User: The target is uracil-DNA glycosylase from Sphingomonadaceae: MNWASGKDLIDELAGISLANVFNPYRDRCQLHDLPNAPAIRRSNMETIMDAGLAAGADELWVGLELGAKGGRRTGLPLTDEVNLQTCGEYWSSPALARATSGAPVKEETARFVWKAMNGRAGRVFFWNAFPFHTHGPDGIKNRGHTPAEFACMPPILPWLVDALGVERIVALGRPAERALSRMRMPSRYVRHPGRGGGELFLKSI

The starting binder is a nanobody, numbered sequentially along its chain: QVQLVESGGALVQPGGSLRLSCAASGFTVRGKLSRWYRQAPGKEREWVAGMNPNGGLTSYEDSVKGRFTISRDDARNTVYLQMNSLKPEDTAVYYCNVYDGGHYWGQGTQVTVSS

The predicted pose of the binder on its target:
Amino acid sequence: MNWASGKDLIDELAGISLANVFNPYRDRCQLHDLPNAPAIRRSNMETIMDAGLAAGADELWVGLELGAKGGRRTGLPLTDEVNLQTCGEYWSSPALARATSGAPVKEETARFVWKAMNGRAGRVFFWNAFPFHTHGPDGIKNRGHTPAEFACMPPILPWLVDALGVERIVALGRPAERALSRMRMPSRYVRHPGRGGGELFLKSI
Amino acid sequence: QVQLVESGGALVQPGGSLRLSCAASGFTVRGKLSRWYRQAPGKEREWVAGMNPNGGLTSYEDSVKGRFTISRDDARNTVYLQMNSLKPEDTAVYYCNVYDGGHYWGQGTQVTVSS
Repeated sequence: MNWASGKDLIDELAGISLANVFNPYRDRCQLHDLPNAPAIRRSNMETIMDAGLAAGADELWVGLELGAKGGRRTGLPLTDEVNLQTCGEYWSSPALARATSGAPVKEETARFVWKAMNGRAGRVFFWNAFPFHTHGPDGIKNRGHTPAEFACMPPILPWLVDALGVERIVALGRPAERALSRMRMPSRYVRHPGRGGGELFLKSI
Repeated sequence: QVQLVESGGALVQPGGSLRLSCAASGFTVRGKLSRWYRQAPGKEREWVAGMNPNGGLTSYEDSVKGRFTISRDDARNTVYLQMNSLKPEDTAVYYCNVYDGGHYWGQGTQVTVSS
């Protein structure tokens, strides 16, 4: 592993194509995406990755996979379209951009994650155990990734911990905790903020 | 023996400048993630500035951006924080952190900004 920049990492991820997996750095949704949506999402993630590599992080918050209403659209883990400006401000970065047309889409997970970030003293970086959106044959319904799909991925999470100098890993939900455990990466479990878990998440994070 | 030692903290008037040094011994700072934190009385330690391992990317907390500069001198095995246009709000103990498979922390240097 020798990623020296956000561009290096995202270029490698953008080369991956798997059945029933939406790769936001390569694939374009015909319904909502702008013609250049993959390039916009690459730029978003490269910007945040470079900011993270410069700043380091005290904690790494890890979800399972990109959500259909969040990272699938933005290219940013745990970050929906309505929080793009907040994310840019957190990283003292240039403004991040929408990759889609129409009204911005909200994600319950991202709402609570960014609420938890307000006033927080430590530096937090976001990632997922599987860096893409996995879906059923209809292209919409979220699912979990398979061991075979995971085996196609470069070993990003071990690299991130070292590259960012991460002291603590937080697993958002039991599926993320189990994925991290299979990678031999100890984590602190918290209740996933989605599906009505937001207040429990806020109490435990 | 592995050690980080901060120095350069002082009492200074608002608008003044200081350069903090963080000298490493027992390991090299070249190629390592370097960061500065600060802790004001009664507050949690907060991140101030960071520099990636190859030195090409830097990042700063909003309240210090444009006033503070992190840098590194590999020959002297030392990380620096140049602090300009100092404000009373910058009063804190400043800590250096270097990551090399584990976290190394200094004991801190006191910066006080008052008239």

Expert: All structures and binding changes here are computed predictions, not measurements.

User: In the first round, does the N52W variant bind less well than the starting template?

Expert: Yes, it is predicted to bind far less well. The binder's Asn52, in CDR2, only grazes target Leu53 and Ala54, and with tryptophan no reliable binding pose emerges. The large ring may be hard to accommodate there.

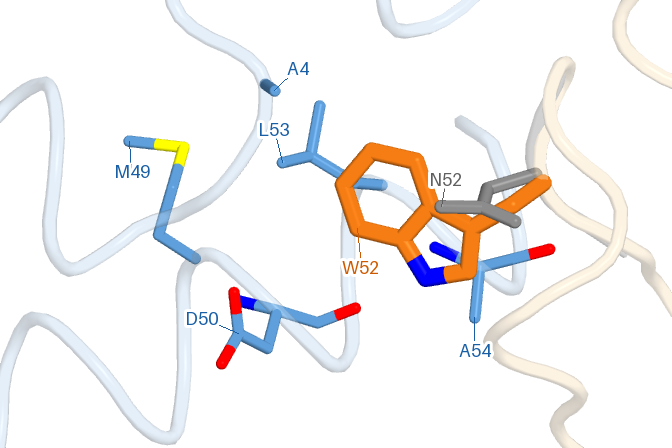
N52W laid onto the template's pose near target Asp50, Leu53 and Ala54, with the old side chain gray, the new one orange and target residues blue. Each close-up shows one of several predicted models, with close polar atoms joined by dashes; the description keeps to bonds found in a majority of the models.

User: Does S59F leave binding unchanged?

Expert: No, predicted binding drops sharply. The binder's Ser59, also in CDR2, rests against target Ala54 and Ala55. Phenylalanine could in principle suit these nonpolar residues, yet the variant cannot be placed with confidence, and the contacts don't say why.

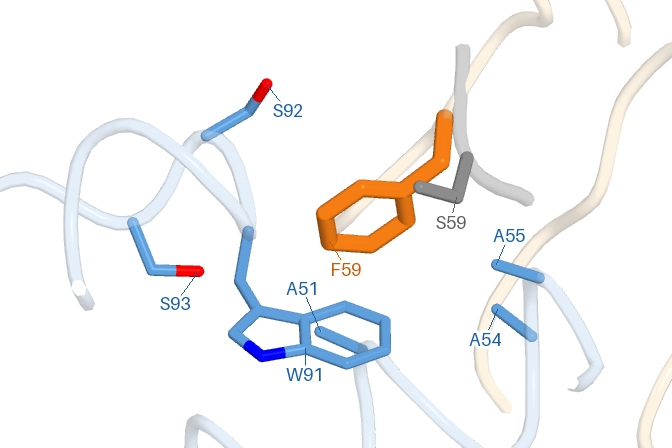
S59F near target Ala51, Ala54, Ala55 and Trp91.

User: Up, down or flat: how does L57M affect binding?

Expert: Far down, in the prediction. The binder's Leu57, in CDR2, lies against Asp50 and Ala54 on a target helix. Methionine keeps the hydrophobic character but gives no dependable pose, perhaps because its flexible, unbranched chain fits less snugly.

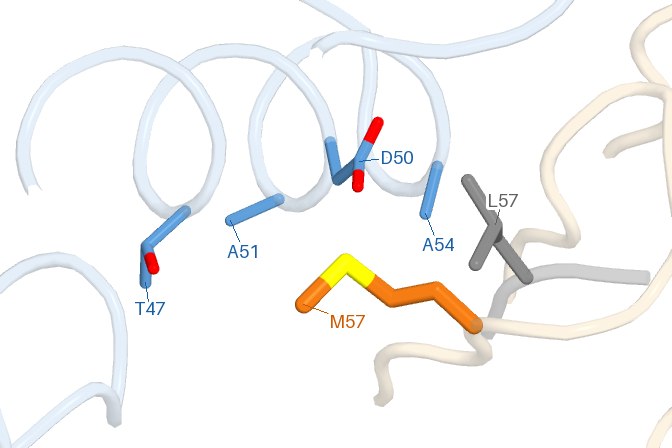
L57M near target Asp50, Ala51 and Ala54.

User: What's the likely effect of L57R?

Expert: A predicted gain in binding, so this becomes the template. The binder's Arg57 lies against target Asp50 and Ala51 and hydrogen-bonds to a target loop, at Ser93 and the backbone of Trp91. Its long chain and polar tip plausibly supply what leucine and methionine cannot.

The pose also shifts. Binder Leu33 moves from target Gly56 and Leu164 to Leu53, binder Arg35 gains hydrogen bonds to the target backbone at Leu53 and Ala163, and binder Tyr37 loses its bond to target Asp58.

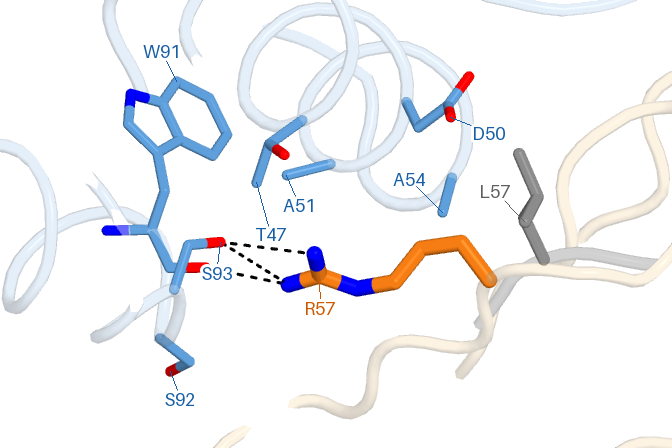
L57R near target Asp50, Ala51, Trp91 and Ser93.

User: Should N52W, made on this template, bind worse than the template does?

Expert: Yes, it is expected to be much worse. The binder's Asn52 now hydrogen-bonds to target Asp50. Tryptophan removes the amide making that bond and again leaves no credible pose.

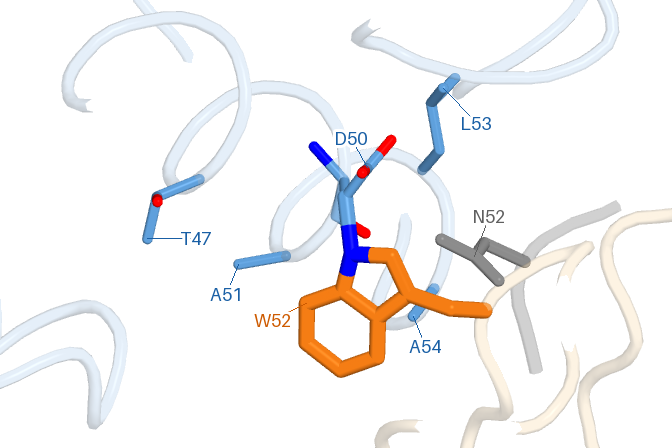
N52W near target Asp50, Ala51, Leu53 and Ala54.

User: Does the N54L variant bind less well than the template?

Expert: Yes, far less well, as modelled. The binder's Asn54, in CDR2, only brushes target Ala4 and Ser5, yet the leucine variant has no trustworthy pose. Such light contact doesn't explain so large a loss.

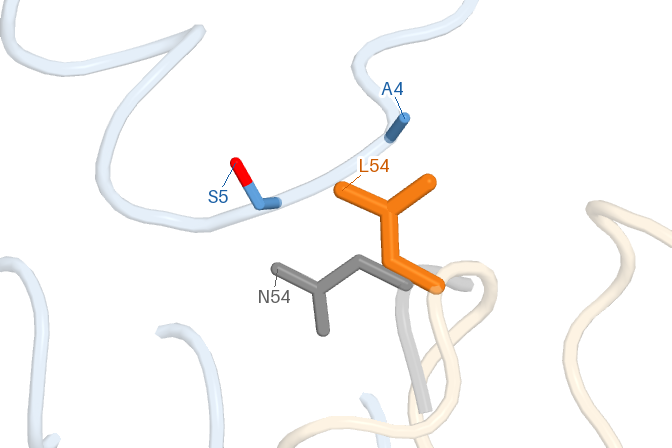
N54L near target Ala4 and Ser5.

User: Does pairing N52W with N54S leave binding unchanged?

Expert: No, computed binding falls steeply. The binder gives up Asn52's bond to target Asp50, alters its light contact with target Ala4 and Ser5, and cannot be placed reliably. N52W does similar damage alone, so serine need not be at fault.

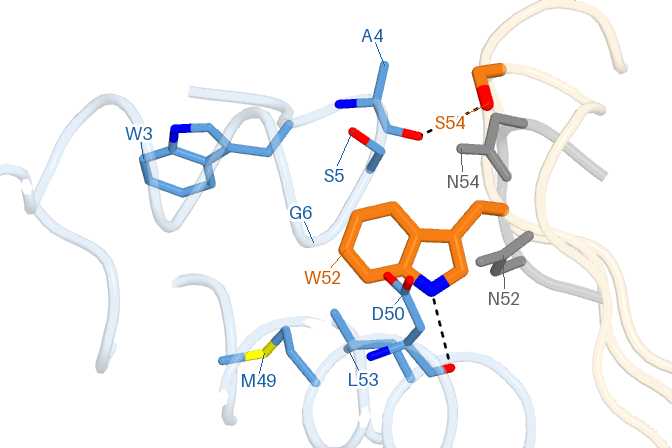
N52W and N54S near target Ala4, Ser5, Asp50 and Leu53.

User: Up, down or flat for L33I with N52W?

Expert: Down, by a large predicted margin. The binder's Leu33, in CDR1, sits against target Leu53 and Ala163, while its Asn52 bonds to target Asp50. The variant has no convincing pose, so isoleucine does not rescue the tryptophan, and its own effect stays hidden.

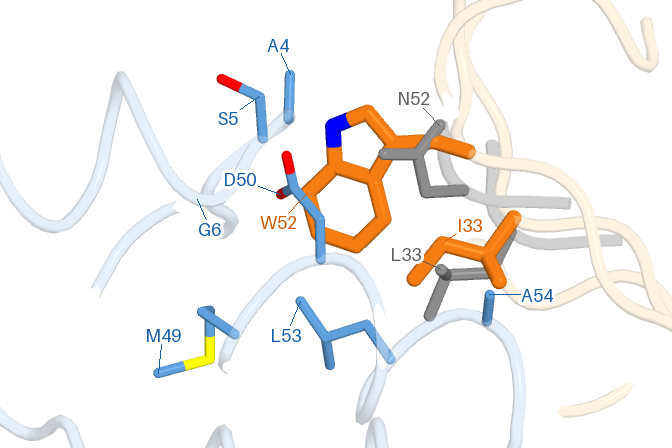
N52W and L33I near target Asp50, Leu53 and Ala54.

User: What's the likely effect of N52W with S59F?

Expert: A predicted loss, though milder than with N52W alone. The binder's Trp52 spreads over target Ala4, Ser5, Gly6, Asp50 and Leu53. Its Phe59 covers target Asp50, Ala51 and Ala54, where serine only skimmed the alanines.

However, the bond from binder Asn52 is gone, and binder Arg57 trades its hold on target Ala51, Trp91 and Ser93 for a salt bridge with Asp50. The added packing apparently doesn't repay the lost hydrogen bonds.

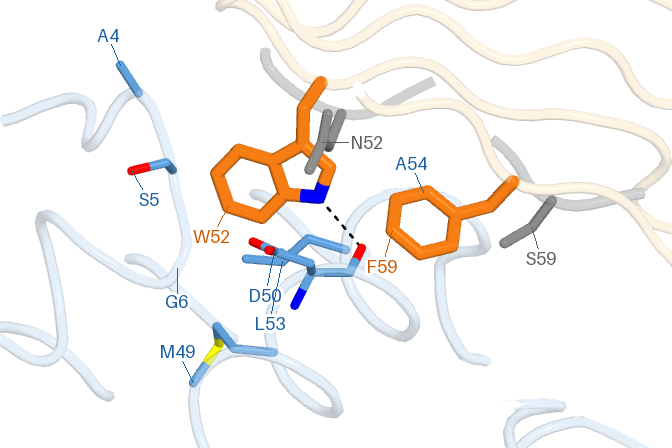
N52W and S59F near target Ala4, Asp50, Leu53 and Ala54.

User: Should L33I with S59F bind worse than the template?

Expert: No, it is predicted to bind better, and both edits join L57R in the template. The binder's Ile33 keeps leucine's contact with target Leu53 and exchanges Ala163 for Ala54. Its Phe59 turns a glancing touch into packing against target Ala51, Ala54 and Ser92, and the small alanines probably let the ring lie close to the helix.

As the pose shifts, binder Pro53 moves onto target Asp50 and binder Tyr99 onto target Leu53. The gain comes despite binder Asn52 losing its bond and binder Glu44 nearing the like-charged target Glu167. Neither edit earns sole credit, and the earlier loss with S59F suggests that context matters.

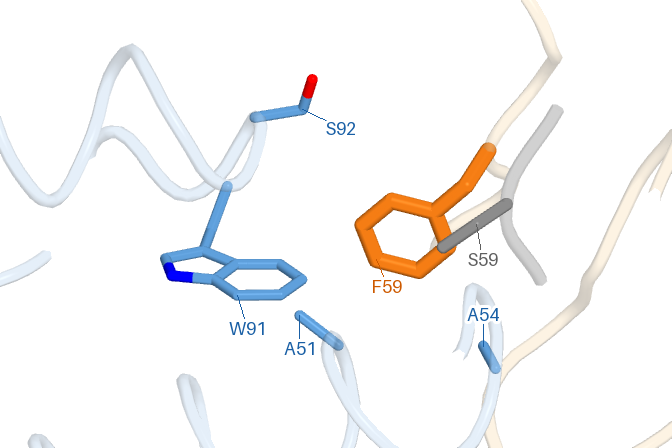
S59F near target Ala51, Ala54, Trp91 and Ser92.

User: Does the variant with R35Y and G101A bind less well?

Expert: Yes, the prediction is much poorer, with no reliable pose. The binder's Arg35, in CDR1, hydrogen-bonds to the backbone of target Leu53 and Ala163, and the backbone of its Gly101, in CDR3, bonds to target Asn2. Tyrosine probably cannot reproduce arginine's bridge, and alanine may restrict the loop, but this round cannot separate the effects.

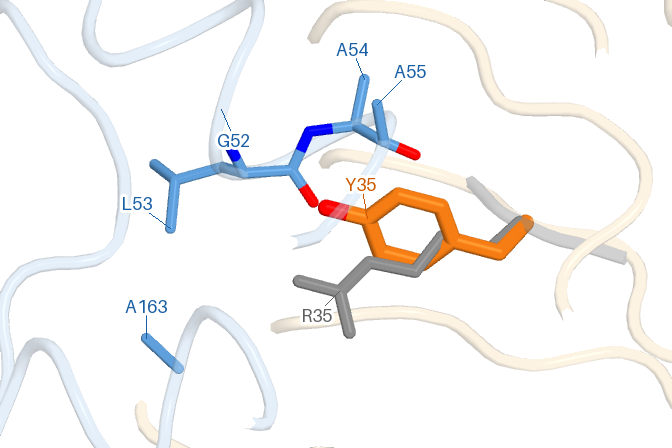
R35Y laid onto the template's pose near target Leu53, Ala54 and Ala163.

User: Do G50S and G101Q together leave binding unchanged?

Expert: No, modelled binding goes far down. The binder's Gly50, in CDR2, just reaches target Ala54, and its Gly101 bonds to target Asn2. With both replaced, the pose becomes uncertain. Either site may need glycine's small size or backbone freedom.

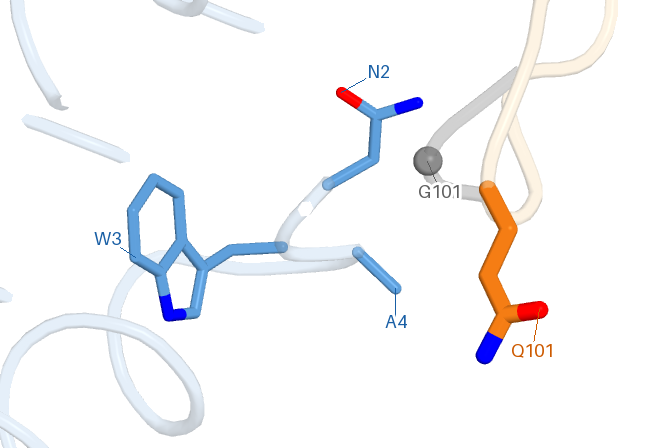
G101Q laid onto the template's pose near target Asn2, Trp3 and Ala4.

User: Up, down or flat for F59P with Y99N?

Expert: Sharply down, as computed. In a shifted pose, the binder's Pro59 touches target Ala54 and Ala55, giving up Ala51 and Ser92. In CDR3, binder Tyr99 lies against target Leu53 and Ala163 and bonds to Trp159, whereas asparagine bonds to target Asp162 instead. Removing both aromatic rings probably costs more nonpolar contact than the new hydrogen bonds repay.

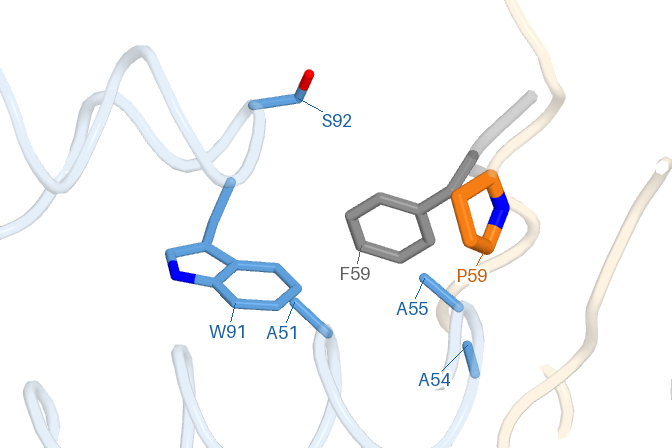
F59P near target Ala51, Ala54, Ala55 and Ser92.

User: What's the likely effect of N54S alone?

Expert: No real change is predicted, so the template stays. Neither asparagine nor serine at binder position 54 keeps a lasting contact with the target. Given the loss with leucine on an earlier template, this site may prefer a small polar residue.

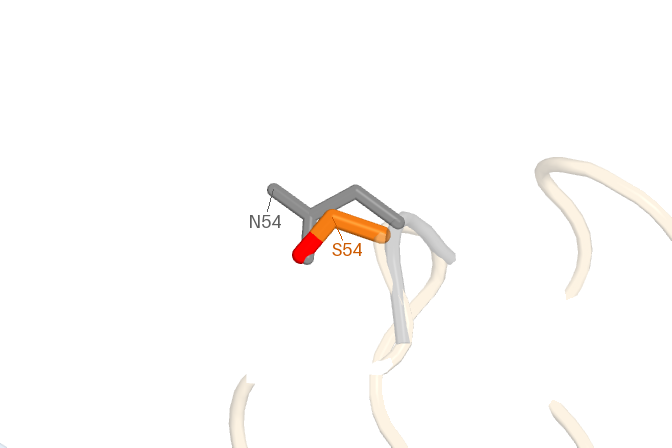
N54S, with no target residue close enough to be drawn.

User: Should R35Y with G50K bind worse than the template?

Expert: Yes, it is expected to bind far worse, and no clear pose forms. The binder again loses the arginine bridging target Leu53 and Ala163, while a long lysine replaces the glycine beside target Ala54. Lost bonds, crowding or both could be responsible.

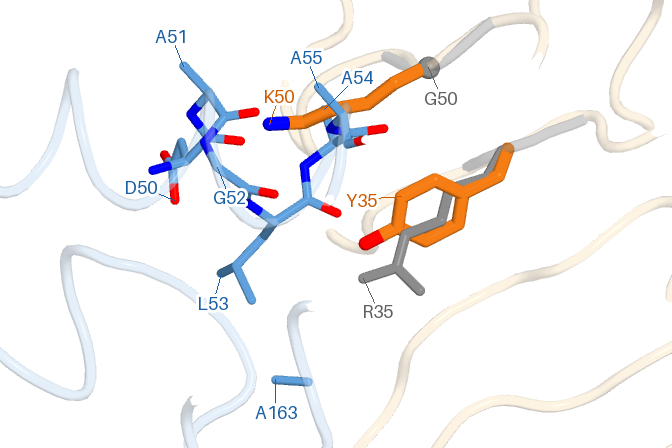
G50K and R35Y laid onto the template's pose near target Leu53, Ala54 and Ala163.

User: Does the variant with N52K and D100Y bind less well?

Expert: Yes, far less well in the prediction. The binder's Lys52 forms a salt bridge with target Asp50, which asparagine only grazes in this template. In CDR3, binder Asp100 brushes target Ala4, while tyrosine finds no steady partner.

Binder Ile33, Pro53 and Phe59 lose contact with target Ala54, Asp50 and Ser92, respectively. The salt bridge seemingly cannot offset the disturbed packing, though either edit could be the cause.

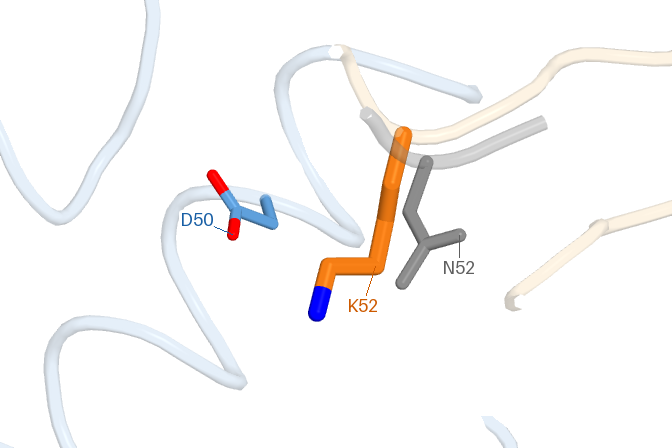
N52K near target Asp50.

User: Does I33L with F59Y leave binding unchanged?

Expert: No, predicted binding falls a long way. The pose shifts, and binder Leu33 keeps target Leu53 but loses Ala54, while binder Tyr59 stays on target Ala51 and Ala54 and swaps Ser92 for Asp50. Binder Pro53 and Tyr99 slip off target Asp50 and Leu53, respectively. Even a moved branch and an added hydroxyl appear able, together, to upset the fit.

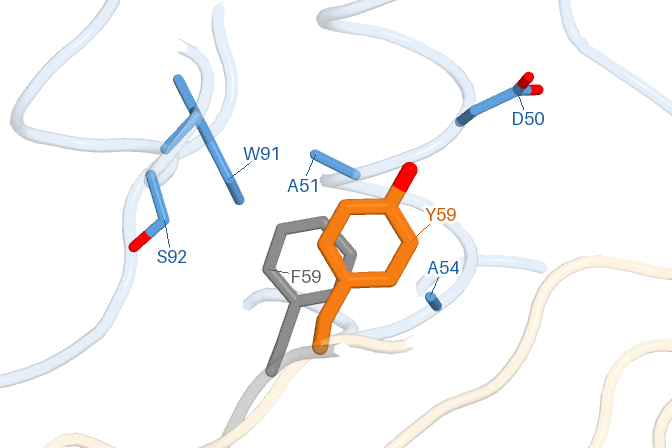
F59Y near target Asp50, Ala51, Ala54 and Ser92.

User: Up, down or flat for F59W with Y99L?

Expert: Up, according to the prediction, and both edits are kept. The binder's Trp59 still covers target Ala51 and Ala54 and adds a hydrogen bond to the backbone of target Trp91. Unlike phenylalanine, tryptophan has a ring NH to donate. Binder Leu99 gives up tyrosine's bond to target Trp159 but nestles among target Ala4, Leu53, Trp159 and Ala163, a nonpolar patch that plausibly suits it.

Binder Lys32 gains contact with target Ala4, and binder Ile33 bonds to that alanine backbone to backbone. The binder's Glu44 no longer sits near target Glu167, though its Gly101 loses the bond to target Asn2. The gain belongs to the two edits jointly.

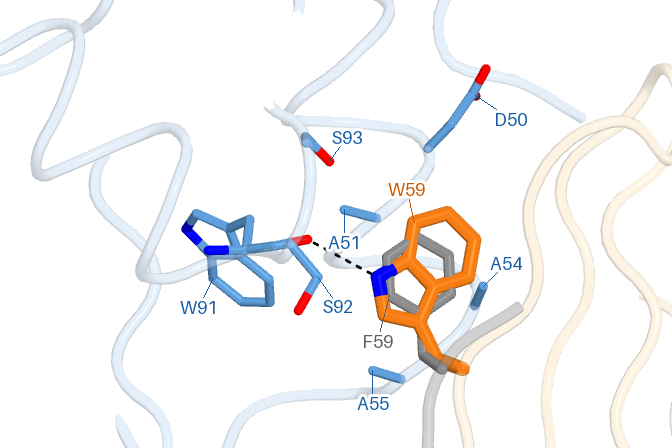
F59W near target Ala51, Ala54, Trp91 and Ser92.

User: Which design is best overall?

Expert: The one carrying L33I, L57R, S59W and Y99L, which has a confidently modelled interface and is predicted to bind far better than the start: QVQLVESGGALVQPGGSLRLSCAASGFTVRGKISRWYRQAPGKEREWVAGMNPNGGRTWYEDSVKGRFTISRDDARNTVYLQMNSLKPEDTAVYYCNVLDGGHYWGQGTQVTVSS

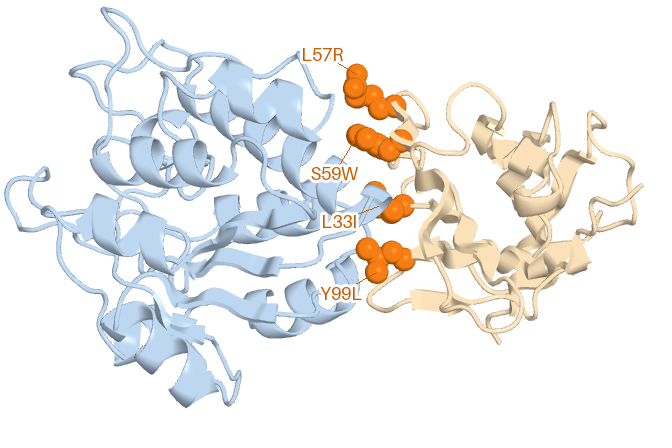
The whole final complex, with the target pale blue, the binder pale orange and the side chains that differ from the start as orange spheres.

User: What does this target want from a binder?

Expert: The predictions favor nonpolar packing around the target helix from Asp50 to Ala55, secured by hydrogen bonds to the target's backbone. On the binder, that means a branched Ile33 against the helix, aromatic Trp59 and framework Trp47 over its alanines, and a hydrophobic Leu99 by target Leu53 and Trp159. The gains at binder positions 33, 59 and 99 come only from paired edits.

They also favor long hydrogen-bond donors: binder Arg35 bridges target Leu53 and Ala163, and binder Arg57 reaches the loop around target Ser92. In CDR3, Gly101 and His103 add bonds to target Trp3, Trp159, Asp162 and Ala163.

In the binder, the predictions disfavor tryptophan at 52, leucine at 54 and methionine at 57. With less certainty, since the edits come in pairs, they also argue against lysine at 52, proline or tyrosine at 59, asparagine at 99, tyrosine at 100, and replacing Arg35, Gly50 or Gly101.